Designing a Minibinder for an Alphaproteobacterial Nuclease

How does a small protein grip a surface where nonpolar side chains and exposed backbone lie among positive charges? That is the problem posed by this site on a nuclease from Alphaproteobacteria, and the candidate is a helical minibinder of 84 residues. All structures and outcomes here are computed predictions, untested by experiment.

Target sequence, possibly one domain of the protein: MMAATILCLVASVPDGTTILCSDKTSIRIAGLETGALVPKKARGVLAGLTMGKKVSCLPAGNEGPFIVAKCTLPDQRDLACTLIKAKAGVRSDVSWKRYGLKDC

Starting binder: ENILVQFMLGTVEYRYIEEGLDEEFEKKEDKSKEYFEKNAGKPAEEIFEIAIKYLNKNFPIIKVFKKEEFRAEFRSRLFFLASQ

Computed backbone of the complex, before any changes:
């Protein structure tokens, strides 16, 4: 009984840590700080990386209305790591530990 | 905010940040946003042609906008988003 990968066709990016799939699934990227700690550039970079693309997301948990997931870009790069490397995401040590994420 | 404008600006922003040129993007961001917003109500094919022309003119440091594979992918993404 393993969690099924969600293939998210990204229709919009509501904020710097969230993607909205065309089927209305709301995914929060596991491992990133949220709220006030989100870099100003985060939403734009996430939009450029994901909008109109299929992103492969493995569910790890839930936070309110969001599925929290480890997501991979079509070129196999980890989405959270890509954002962090671009200085468009801040690693959350709490979230990283909670969801068992590997080092970038 | 219009999702096509978000997409078009985000594509440029990501590429500029990859090159360490985020300040250069920021200098042009507001003007580019206004331009894309002005044209966002047009048919998707027209938006695509306008966007490619504008991006090649105003963001010439990033050569990827001239590559056919990028342009085809950009067009496909834009048409999908416009259908949303």
């Amino acid at each position: 009984m393993m969690a099924a990968t969600i293939l998210c066709l990204v229709a919009s990016v509501p904020d710097g840590t969230t993607i909205l799939c065309s089927d209305k699934t709301s995914i929060r990227i596991a491992g990133l700080e949220t709220g006030a700690l989100v870099p100003k550039k985060a939403r734009g970079v996430l939009a450029g990386l994901t909008m109109g693309k299929k992103v492969s997301c493995l569910p790890a948990g839930n936070e309110g209305p969001f599925i929290v997931a480890k997501c991979t870009l079509p070129d196999q790069r980890d989405l959270a790591c890509t954002l962090i490397k671009a200085k468009a995401g801040v690693r959350s040590d709490v979230s990283w530990k909670r969801y068992g994420l590997k080092d970038c | 905010e219009n999702i096509l404008v978000q997409f078009m600006l985000g594509t440029v922003e990501y590429r500029y940040i990859e090159e360490g040129l985020d300040e250069e993007f920021e200098k042009k961001e507001d003007k580019s946003k206004e331009y894309f917003e002005k044209n966002a109500g047009k048919p998707a094919e027209e938006i695509f042609e306008i966007a490619i022309k504008y991006l090649n003119k105003n963001f010439p440091i990033i050569k990827v906008f001239k590559k056919e594979e990028f342009r085809a992918e950009f067009r496909s993404r834009l048409f999908f988003l416009a259908s949303q």

The binder's first helix lies against target Val45, Ala47, Leu49 and Met51, while its fourth helix covers target Leu9, Ala11, Met51 and Gly52. Acidic binder residues pair with target Lys41, Arg43, Lys53 and Arg77. The binder has an Arg77 of its own, so keep the two apart. Each step mutates the current lead, the best design so far, beginning with the starting binder.

Problem. What happens on mutating Leu81 to Ser in the binder's fourth helix?

Solution. The variant is expected to be a much weaker binder. Leucine rests against target Ala11, Met51 and Gly52, whereas serine yields no reliable binding arrangement. A small polar group probably cannot cover this nonpolar patch.

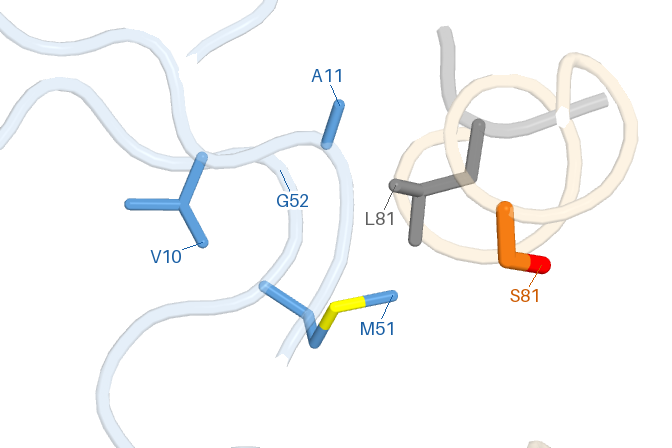
Binder Leu81 to Ser near target Ala11, Met51 and Gly52, with the old side chain gray, the new one orange and target residues blue. The close-ups each come from a single predicted structure, whose polar contacts are dashed; a bond that most other predictions lack is treated as absent in the text.

Problem. How does Gly10 to Ser, in the first helix, fare?

Solution. It underperforms the current lead in silico. Glycine only grazes target Gly44 and Gly48. Serine gains contact with target Ala47, but binder Ile17 shifts from target Ala86 to Val45, and binder Glu18 loses its salt bridge. Even a small side chain may nudge the helix aside.

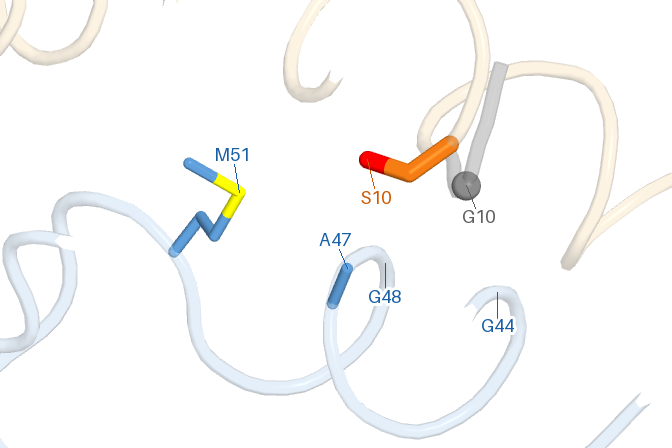
Binder Gly10 to Ser beside target Gly44, Ala47 and Gly48.

Problem. What follows from changing binder Arg77 to Lys in the fourth helix?

Solution. Much weaker binding is predicted. Arginine hydrogen-bonds to the backbone of target Gly48 and Met51 and lies against Gly52 and Lys53. The lysine variant cannot be placed with confidence. Since the charge is retained, arginine's broad, hydrogen-bonding guanidinium group is the likely requirement.

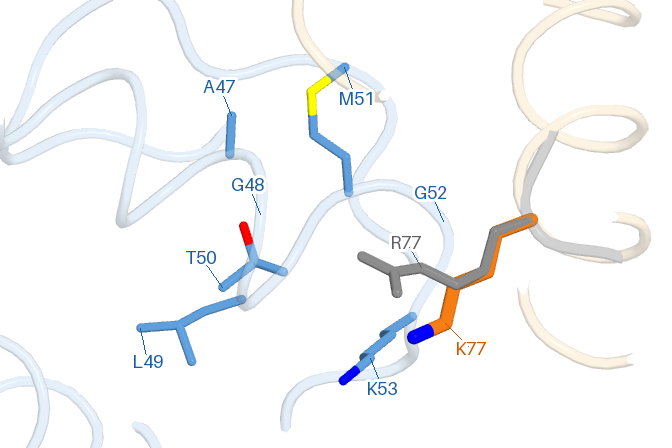
Binder Arg77 to Lys, overlaid on the earlier pose, with target Gly48, Met51, Gly52 and Lys53.

Problem. Back in the middle of that patch, what does binder Leu81 to Asn do?

Solution. It underperforms by a wide margin in silico. Asparagine approaches leucine in size, yet keeps no stable contact with target Ala11, Met51 or Gly52. Its amide presumably prefers water to this surface.

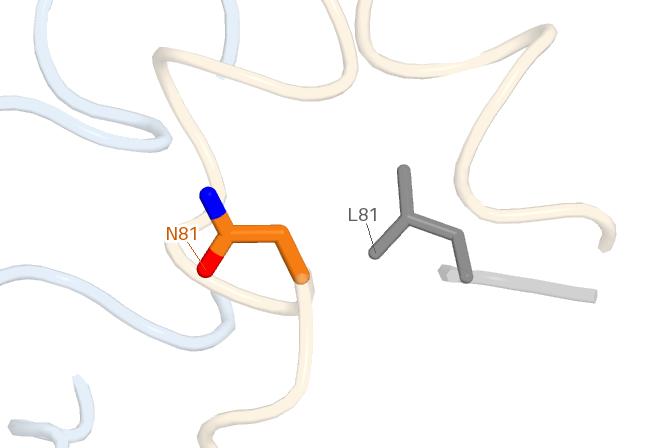
Binder Leu81 to Asn, with the old binder overlaid on the new pose and no target residue near enough to draw.

Problem. And Leu81 to Ile?

Solution. This is expected to be a weaker binder, though the drop is smaller. Isoleucine holds target Met51 but misses Ala11 and Gly52, and binder Gln6 loses its contacts. Shape apparently matters along with hydrophobicity, since isoleucine branches closer to the backbone.

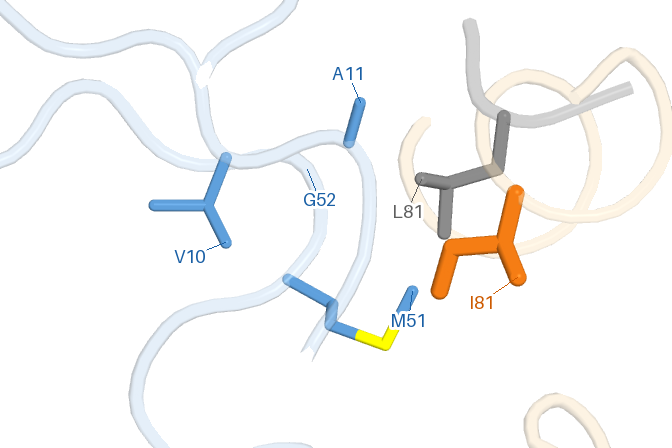
Binder Leu81 to Ile with target Ala11, Met51 and Gly52.

Problem. What comes of combining Ile3 to Phe in the first helix with Phe80 to Tyr in the fourth?

Solution. The pair underperforms heavily in silico. Phe3 settles against target Met51, which isoleucine only brushes. Tyr80 keeps target Leu9 and Gly52 but loses Ser22, and binder Gln6 loses its hydrogen bond to target Val13. Neither mutation can be blamed individually.

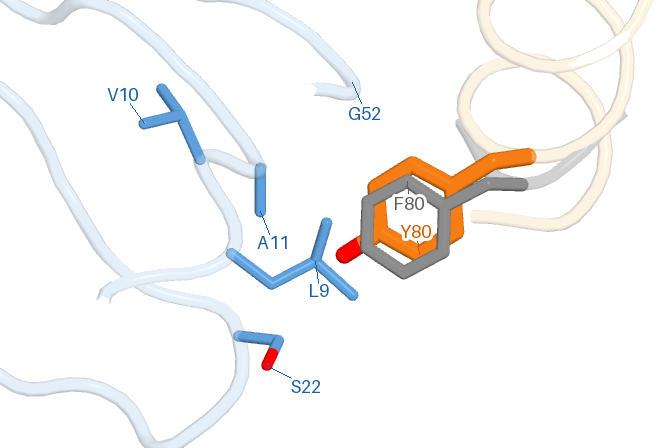
Binder Phe80 to Tyr with target Leu9, Ser22 and Gly52.

Problem. How does a charge reversal in the first helix, Glu18 to Arg, turn out?

Solution. It performs about the same in silico, and the current lead stays. A salt bridge to target Arg77 gives way to two neighboring positive charges. That bridge seems to contribute little, perhaps because water screens it.

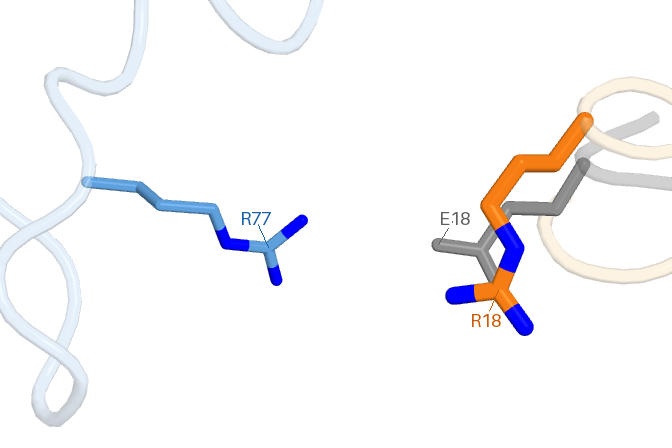
Binder Glu18 to Arg beside target Arg77.

Problem. What about Tyr14 to Pro, one turn earlier?

Solution. A much weaker binder is expected. Tyrosine leans on target Val45 and Leu49 and hydrogen-bonds to target Arg77, while proline gives no dependable complex. Lacking a backbone amide hydrogen, proline probably disrupts the helix.

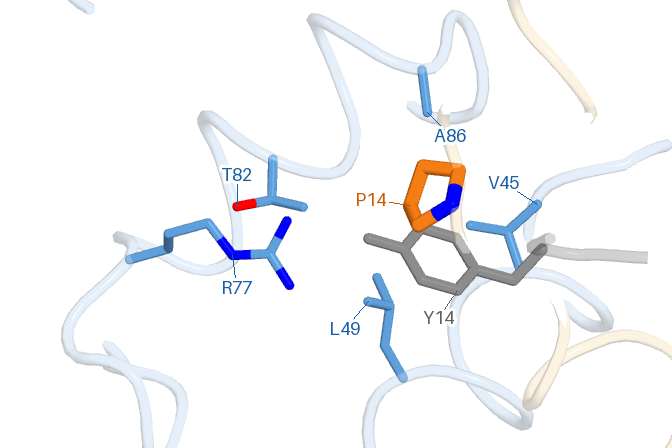
Binder Tyr14 to Pro, overlaid on the earlier pose, with target Val45, Leu49 and Arg77.

Problem. What about Tyr14 to Gln?

Solution. This variant outperforms the starting binder in silico and becomes the current lead. Glutamine gives up the hydrogen bond to target Arg77 but keeps Val45 and Leu49 and adds Gly48. Binder Ile17 also reaches target Val45. The slimmer side chain may let the helices fit together more closely.

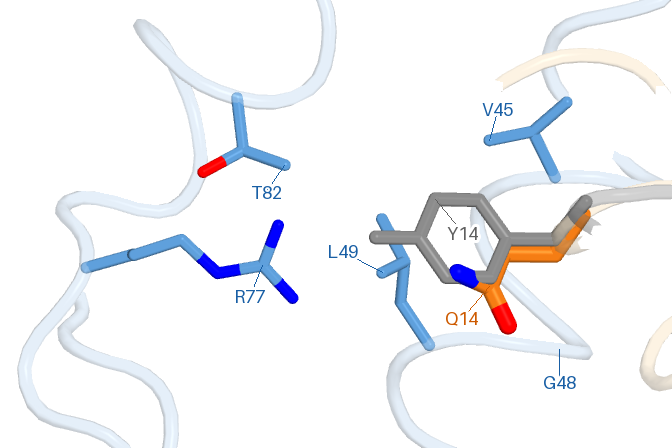
Binder Tyr14 to Gln with target Val45, Gly48, Leu49 and Arg77.

Problem. With Gln14 carried forward, what does the adjacent mutation Glu13 to Gln do?

Solution. Predicted binding is essentially unchanged, and the mutation is not kept. Contact with target Gly44 survives, but binder positions 13 and 26 both lose salt bridges to target Lys41. These charge pairs also appear dispensable.

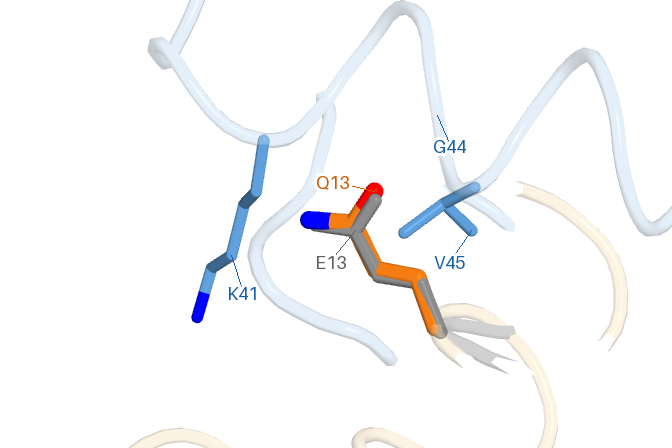
Binder Glu13 to Gln with target Lys41, Gly44 and Val45.

Problem. How does the first helix respond to Gly10 to Leu?

Solution. The design underperforms severely in silico. Glycine skims target Gly44, Ala47 and Gly48, and with leucine no convincing placement emerges. Taken with the milder setback from serine, this suggests there is little room for any side chain.

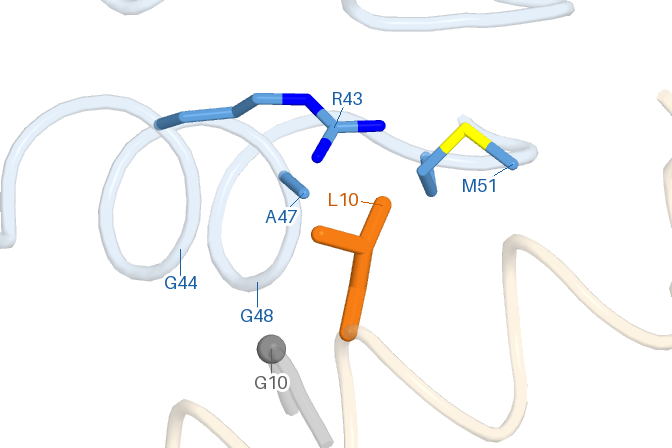
Binder Gly10 to Leu with target Gly44, Ala47 and Gly48.

Problem. What results from Phe7 to Met together with Thr11 to Gln, both in the first helix?

Solution. The variant is expected to bind much more weakly. Position 7 still meets target Met51, and position 11 still grazes target Gly48. Farther along, binder Glu13, Gln14 and Ile17 lose contact with target Gly44, Gly48 and Val45, respectively. The helix may have shifted, but this step cannot separate the mutations.

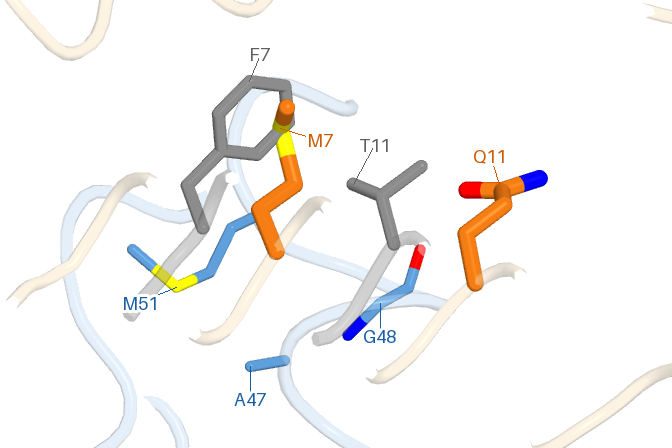
Binder Phe7 to Met and Thr11 to Gln with target Ala47, Gly48 and Met51.

Problem. In the fourth helix, how does binder Arg77 to Val fare?

Solution. In silico, it falls far below the current lead. Valine's side chain cannot supply arginine's hydrogen bonds to the backbone of target Gly48 and Met51, and the binder's position becomes uncertain. As with lysine, the missing guanidinium is the likely cause.

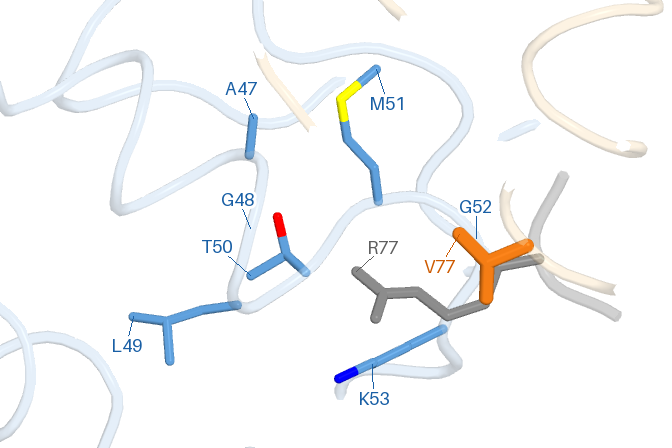
Binder Arg77 to Val with target Gly48, Met51, Gly52 and Lys53.

Problem. What is the effect of Gln14 to Arg in the first helix?

Solution. It is expected to be a far weaker binder. Arginine retains target Val45, Gly48 and Leu49, but brings positive charge near target Lys53 and Arg77. Repulsion plausibly costs more at this packed position than at binder position 18.

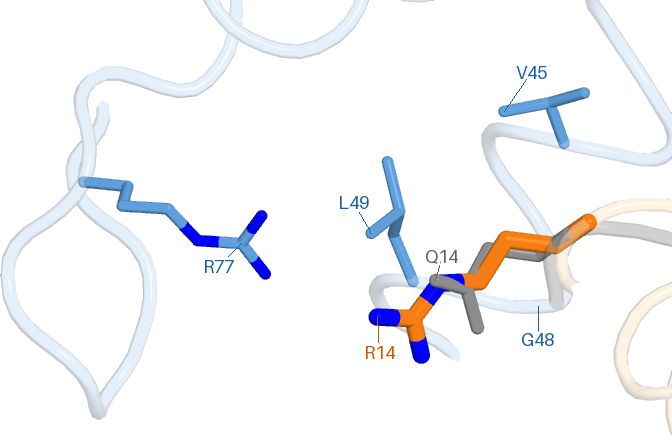
Binder Gln14 to Arg with target Val45, Gly48, Leu49 and Arg77.

Problem. What happens when Glu26 to Met, in the second helix, accompanies Leu81 to Asn?

Solution. The combination greatly underperforms in silico. In the current lead, Glu26 pairs with target Lys41 and Leu81 covers its nonpolar patch, but the variant has no trustworthy bound structure. Asn81 alone is damaging in an earlier step, so it may suffice here, leaving the effect of Met26 unknown.

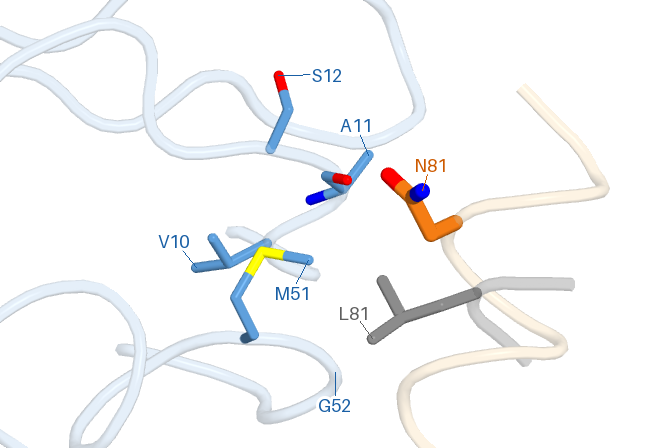
Binder Leu81 to Asn with target Ala11, Ser12, Met51 and Gly52.

Problem. What does Phe7 to Val do in the first helix?

Solution. Expected binding is much weaker. Valine still touches target Met51, yet binder Gln6 loses its hydrogen bond to target Val13, and binder Gln14 loses target Gly48. The aromatic ring may help seat the whole helix, which would also fit the variant containing Met7.

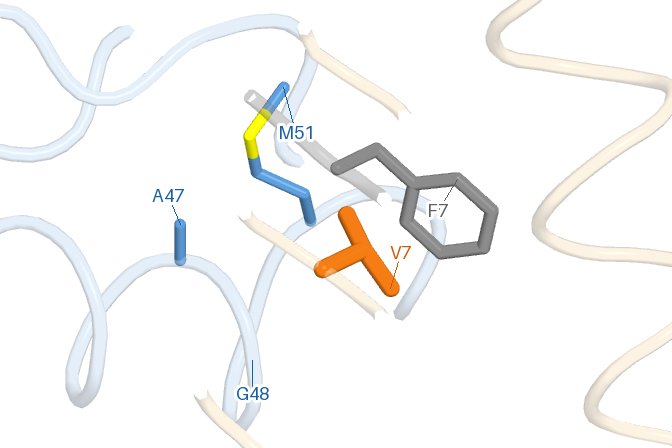
Binder Phe7 to Val with target Ala47, Gly48 and Met51.

Problem. Next door, how does Gln6 to Asn turn out?

Solution. It underperforms markedly in silico, landing far behind the current lead. Glutamine hydrogen-bonds to the backbone of target Val13 and lies against Ala47 and Met51. Asparagine only brushes target Arg43, Ala47 and Met51. One methylene shorter, it apparently cannot reach the backbone.

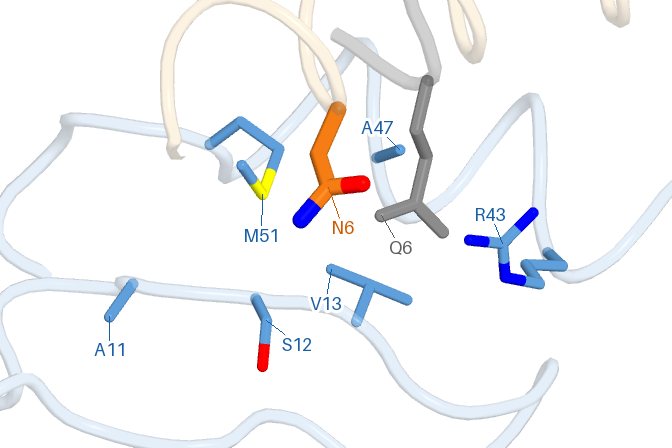
Binder Gln6 to Asn with target Val13, Arg43, Ala47 and Met51.

Problem. What comes of Ile3 to Pro with Tyr16 to Ala, toward opposite ends of the first helix?

Solution. The variant is expected to be a stronger binder and becomes the current lead. Proline, like isoleucine, merely grazes target Ala11 and Met51, and position 16 has no lasting target contact in either form. Elsewhere some packing is lost, including binder Ile17 on target Val45 and binder Phe80 on target Ser22. The contacts do not explain the gain, and neither mutation can take sole credit.

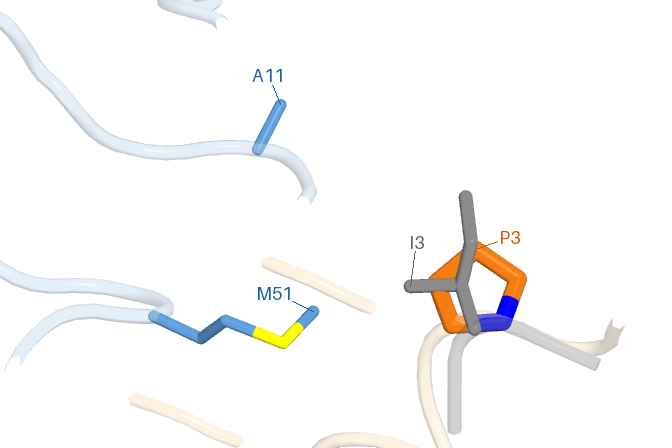
Binder Ile3 to Pro with target Ala11 and Met51.

Problem. With both mutations retained, what does Leu81 to Asp do in the fourth helix?

Solution. A far weaker binder is predicted. Leucine's fit against target Ala11, Met51 and Gly52 gives way to an uncertain complex. Burying a carboxylate there is probably costly, consistent with the other polar replacements.

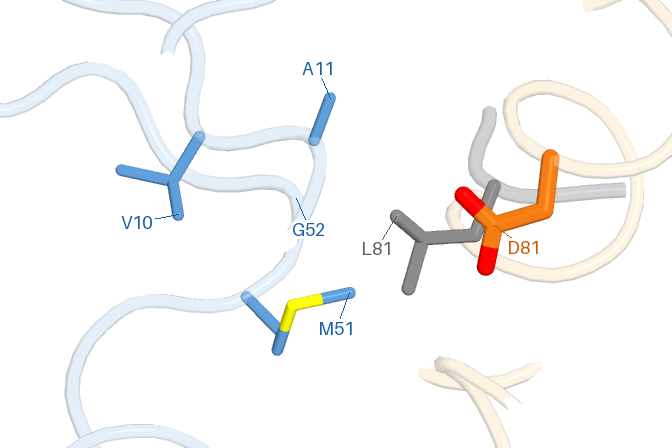
Binder Leu81 to Asp with target Ala11, Met51 and Gly52.

The best design overall carries Ile3 to Pro, Tyr14 to Gln and Tyr16 to Ala. It outperforms the starting binder in silico, and its interface is predicted with confidence.

Final binder: ENPLVQFMLGTVEQRAIEEGLDEEFEKKEDKSKEYFEKNAGKPAEEIFEIAIKYLNKNFPIIKVFKKEEFRAEFRSRLFFLASQ

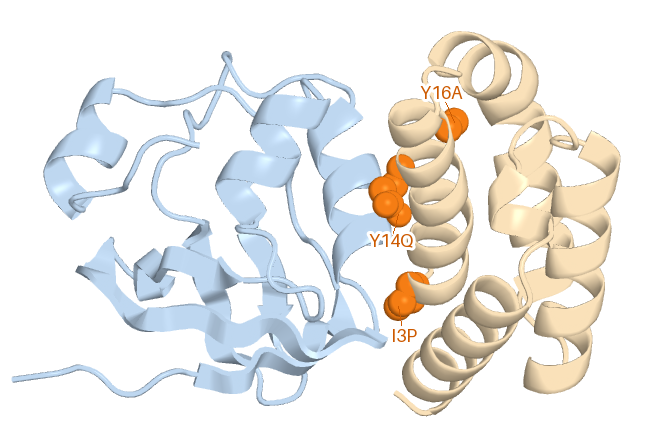
The final complex, with the target pale blue, the binder pale orange and the side chains that differ from the start as orange spheres.

What, then, does this target want? In the binder's fourth helix, the predictions favor arginine at 77, bonding to the backbone of target Gly48 and Met51, and leucine at 81, covering target Ala11, Met51 and Gly52. Binder Phe80 extends that cover to target Leu9, though it is never mutated alone.

In the first helix, they favor glutamine at 6 to reach the backbone of target Val13, phenylalanine at 7 against target Met51, glycine at 10 where the helices meet, and neutral glutamine at 14 over target Val45, Gly48 and Leu49. Binder Pro3 and Ala16 are favored as a pair, while the salt bridges from binder Glu13 and Glu18 appear negotiable. The predictions argue against polar or beta-branched residues at binder position 81, replacement of binder Arg77, shorter side chains at 6 or 7, added bulk at 10, and proline or positive charge at 14.